Student: A phenylalanine lies beside a strand edge at this site on bacterial oligoribonuclease. How does the starting minibinder engage them?

Target: MEIDKHKKPTKFLWVDLEMTGLDPEQHVIIEVAAEVTDLEFKTLASYEALIKHDQSVIDRSNEWAAKQHAASGLTERCQAEGRAETEVIHELVGFIQAQFGQEPAVLAGNSIHNDRLFIKKWWPEVDSLLHYRMLDVSSWKVVMQTKYGLNFIKPETHRAFEDIQGSIAELQYYLEWLGKHGSQDR

Starting binder: MSFNFTFDSPVGRAYLEFRDRAMAEAMARAQRLIRSGEMTLAEAREEIRELREELRALGRRLQAAQ

Here is the predicted structure of the unmutated complex.
């Protein structure tokens, strides 16, 4: 048995996917960024890949996603430089196994449950390496905003920092704030 | 295109440390300037996106050199 489900996590697997839409049944993953950190959020390793798909698959993109990716040039880069999805899956599995061994990888990010749905649909080999729990910075945001009135960045500015480094910075901000103010637990 | 960097290698460590510093500085700067009204959300998103693309381009060059 390769994964020890009872092994206590010592690391986080931060993931940010770019998809052709919001529905894993109709849409696909076109870019992955993965970052491994320890519990102090020190970066240990980083993996990134672009994924090439047949044009007919890209043509089924949700209208909003298609416009965003065309404007950013991501679609063109995926078609020109993207790797076969099977190669990316194998590379990512190897990357996770090298960093986690038998430790199940706790998936982390912003609204990370959406990424998990795509991974379960398209990348079951990756999903099999993951812990059943996830670290979702969006859940922290809800608690910090509603209970303490704390915002990492104004709502508009928050969207500018949605990548992995932004998600890590947001969680660190909350934890540092709690360390200064949250010791008043009753 | 793909790249994989680890803290175990000198090149990987250098890239990851540089990237982390650059991103942290850009985020802190953007937060300050948005708070002061000197930068809009749209400008911050574009600056962060441009920095990410520059860091990715650096990563690709470093990977190819290995």

Tutor: The binder's two helices meet that residue, target F161, while its N-terminal segment pairs with the target's backbone from L44 to L50. All structures and binding effects here are computed estimates awaiting experimental confirmation.

Student: Each trial alters the best design so far. What does the binder replacement E53K do?

Tutor: It is expected to reduce affinity and is dropped. E53, in the second helix, forms a salt bridge with target R77. Lysine would probably repel that arginine, though the variant cannot be placed reliably.

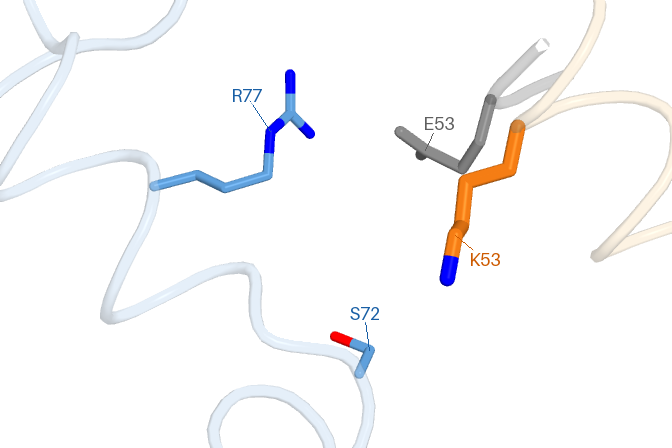
E53K is shown with target S72 and R77, with the old side chain gray, the new one orange and target residues blue. Throughout, dashed lines are the polar contacts of just the one model drawn; the text follows the consensus of the predictions, so the two can differ.

Student: What about F7V+I34L?

Tutor: The modelled interaction gets much stronger, and both carry forward. In the loop after the strand, valine keeps phenylalanine's backbone hydrogen bond and packing with target L44 but loses target K42. In the first helix, I34 only grazes target T157, whereas leucine rests against target I153. Binder Q31 and R35 gain hydrogen bonds to the nearby target backbone. That helix may sit better, but neither replacement can take the credit alone.

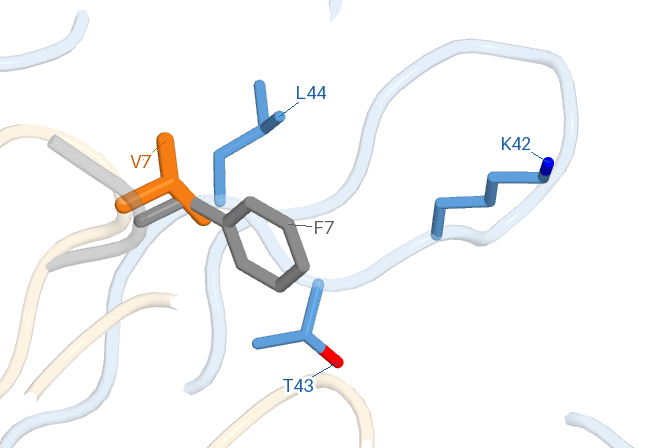
F7V appears beside target K42, T43 and L44.

Student: How does F3K+D20Y fare?

Tutor: It scores far below the best design so far and is discarded. Strand residue F3 pairs with and lies against target E48, while first-helix D20 hydrogen-bonds to target T43. No dependable arrangement emerges for the variant, so disturbed strand packing or crowding by tyrosine are only guesses.

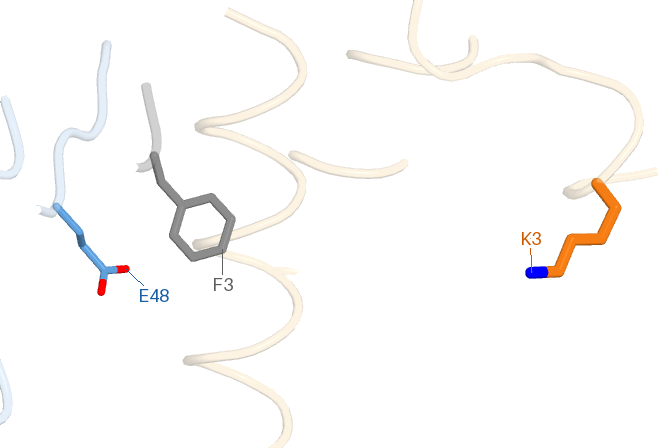
F3K is shown near target E48, with the variant laid onto the earlier design's pose.

Student: And L34P?

Tutor: Proline is predicted to be very harmful, so L34 stays. Leucine contacts target I153, while the variant's placement is uncertain. Lacking a backbone amide hydrogen, proline probably disrupts the first helix.

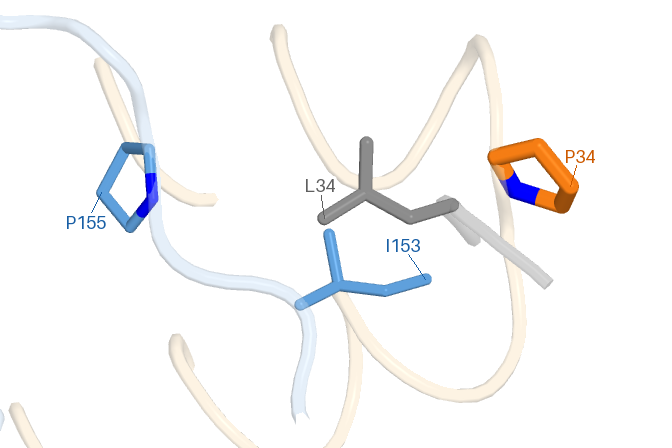
L34P is drawn with target I153 and P155.

Student: What happens with L16H?

Tutor: It underperforms badly in silico and is rejected. Histidine keeps this first-helix position's contact with target T43 and adds a hydrogen bond to target S46, but binder R19 loses its own bond to that serine. A polar ring may be costly to bury here, and may compete with R19.

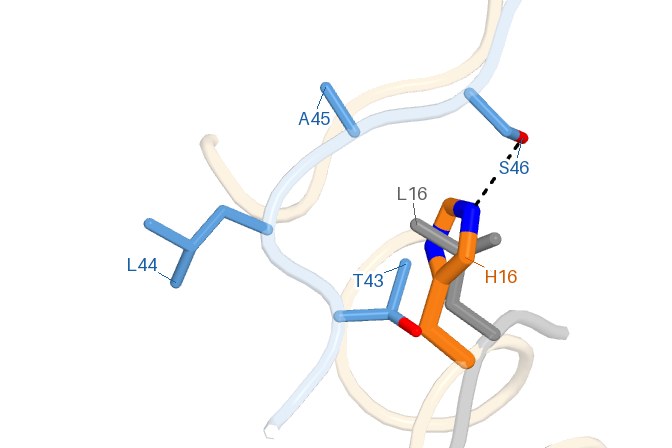
L16H appears with target T43, L44, A45 and S46.

Student: Where does V7M+R49Q land?

Tutor: It scores below the best design so far, and neither is kept. Methionine preserves valine's contacts with target L44, and second-helix position 49 only brushes target T157 either way. Binder I48 loses contact with target P155, but the contacts offer no clear explanation.

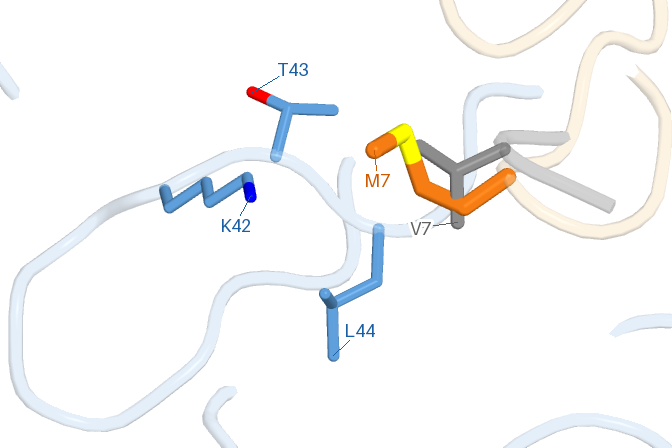
V7M is shown alongside target K42, T43 and L44.

Student: What does M1K do?

Tutor: It is predicted to be harmless, without benefit, so M1 remains. The terminal methionine makes backbone hydrogen bonds with target L50 and E81, whereas lysine has no lasting contact. Those bonds apparently contribute little.

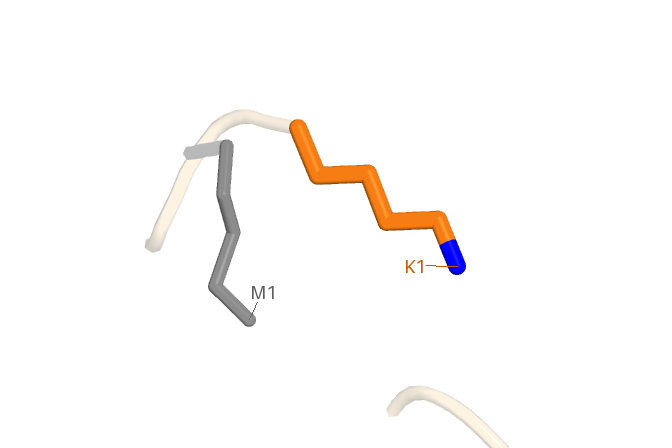
M1K is shown with the old binder laid onto the new pose and no target residue close enough to draw.

Student: How about the trial of F3L+S9T?

Tutor: The pair is expected to enhance affinity greatly, and both are adopted. Leucine keeps phenylalanine's backbone pairing and packing with target E48, while loop position 9 has no stable target contact before or after. The contacts don't explain the gain or reveal which replacement matters.

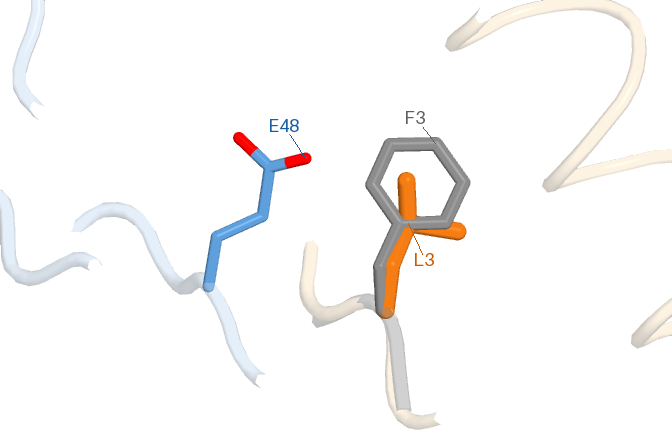
F3L appears next to target E48.

Student: And A44S+I48A, in the second helix?

Tutor: Predicted affinity hardly moves, and neither is retained. Position 44 trades packing against target P155 for a glancing touch on target A160. Position 48 shifts from target P155 and E162 to F161, which may compensate for its smaller size.

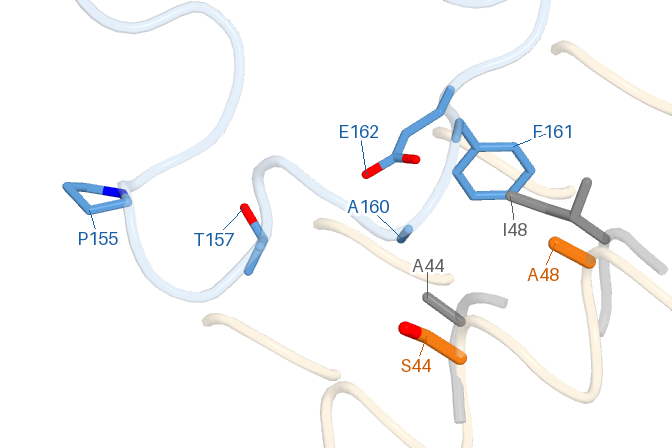
A44S+I48A is drawn with target P155, T157, A160, F161 and E162.

Student: What comes of L3E+I48V?

Tutor: The modelled interaction gets weaker, so both are dropped. Glutamate loses leucine's backbone pairing and packing with target E48, merely skimming target S46. Valine keeps target E162 but loses P155. Repulsion between binder E3 and target E48 is plausible, though this trial doesn't isolate it.

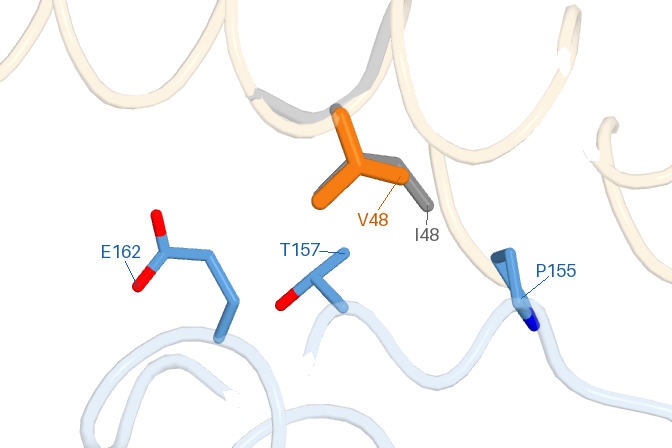
I48V is shown with target P155, T157 and E162.

Student: What is the effect of N4M?

Tutor: It scores about level, leaving N4 in place. Both side chains reach from the strand to target Y47, and methionine adds target F95. Binder M1 and S2 lose contacts, however, perhaps offsetting the extra nonpolar packing.

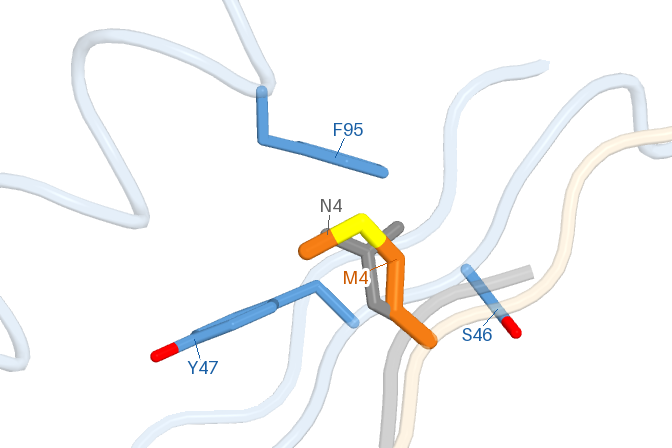
N4M appears with target S46, Y47 and F95.

Student: And R52G?

Tutor: It outperforms the best design so far in silico and takes its place. From the second helix, arginine forms a salt bridge with target E48 and lies against target F161 and E162, while glycine scarcely reaches E162. Meanwhile, binder R49 gains packing with target S72 and T157, plus a hydrogen bond to the latter's backbone. Removing bulk may let the helix settle more favorably.

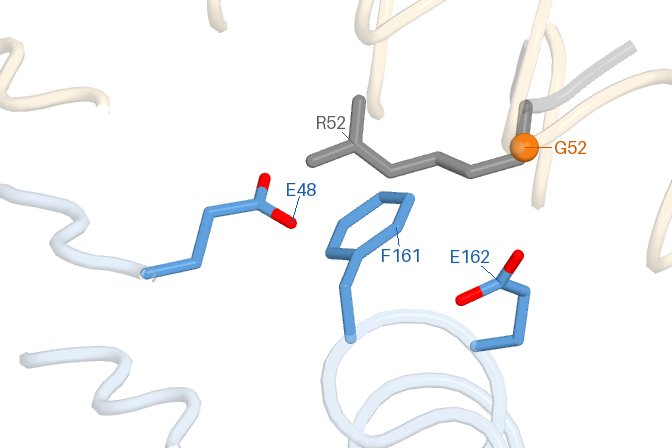
R52G is drawn beside target E48, F161 and E162.

Student: How does L34I+I48F compare?

Tutor: The modelled interaction is essentially unchanged, and neither carries forward. Isoleucine at 34 still meets target I153, while position 48 swaps target T157 and E162 for P155. One set of packing contacts seems to substitute for another.

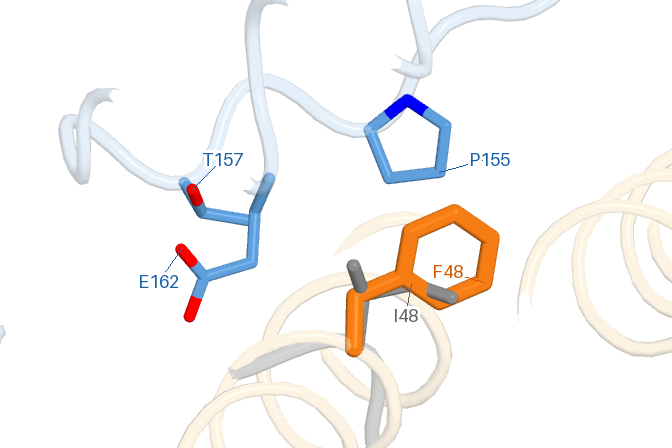
I48F appears among target P155, T157 and E162.

Student: What about L41V?

Tutor: It is predicted to be neutral, so L41 stays. This second-helix leucine only grazes target K154 and P155, and valine grazes just P155, suggesting a peripheral position.

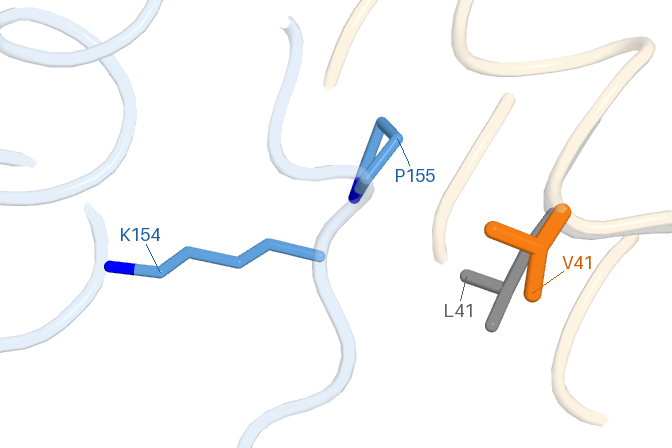
L41V is shown near target K154 and P155.

Student: What does L16Y+R56L give?

Tutor: A large drop in affinity is expected, and the pair is rejected. Tyrosine keeps target T43 and adds packing with target A45 and S46, hydrogen-bonding to the serine. Leucine at 56, in the second helix, reaches target F161 but forfeits arginine's salt bridges with target E48 and E162. Crowding near the strand, lost charge pairing or both could be responsible.

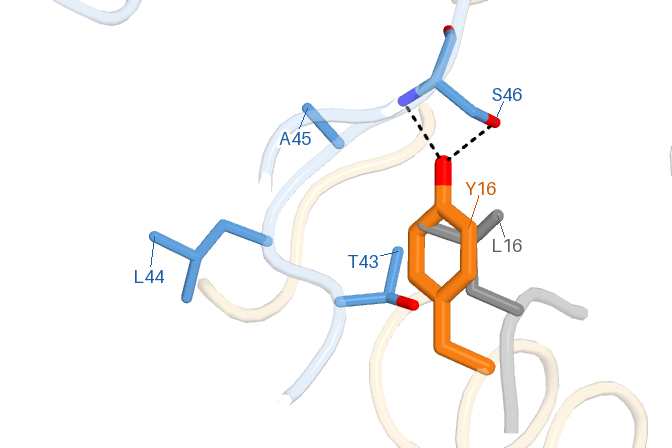
L16Y is drawn with target T43, L44, A45 and S46.

Student: And L16R+L34Y?

Tutor: This pair scores far below the best design so far and is set aside. Arginine leaves target T43 for A45 and a hydrogen bond to the backbone of target L44, while binder V7 loses its own bond to L44. Tyrosine keeps the contact with target I153. Arginine may disturb strand pairing, although tyrosine could share the blame.

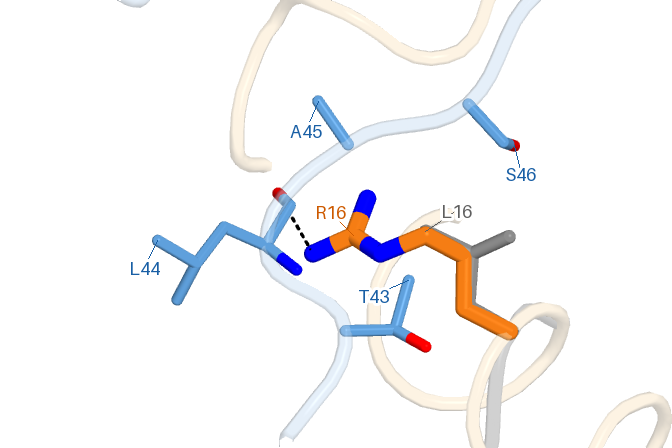
L16R appears beside target T43, L44, A45 and S46.

Student: Which design is best overall?

Tutor: The one carrying F3L+F7V+S9T+I34L+R52G, which scores far above the start and has a confidently predicted interface: MSLNFTVDTPVGRAYLEFRDRAMAEAMARAQRLLRSGEMTLAEAREEIRELGEELRALGRRLQAAQ

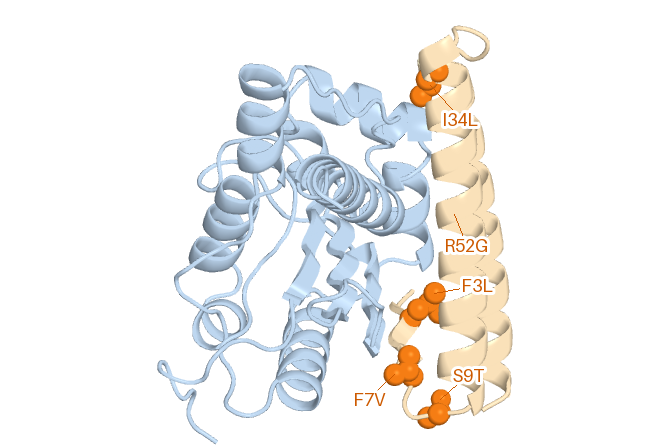
The whole final complex shows the target in pale blue and the binder in pale orange, with side chains that differ from the start as orange spheres.

Student: So what does this target want from a binder?

Tutor: The predictions favor backbone pairing from binder positions 3, 5 and 7 to target E48, S46 and L44, with moderately sized nonpolar side chains, leucine and valine, at 3 and 7. In the first helix, they favor leucine at 16 against target T43, and leucine or isoleucine at 34 against target I153. Binder R19 and M23 cover target F161, though neither is varied.

In the second helix, they favor glutamate at 53 facing target R77, glycine over arginine at 52, and probably arginine at 56 between target E48 and E162. Binder positions 1, 4, 41, 44 and 48 look more tolerant.

They argue against proline at 34, lysine at 53, polar or bulky residues at 16 and, less certainly, charge at 3. Extra contacts alone don't guarantee a stronger modelled interaction, especially when they displace existing ones.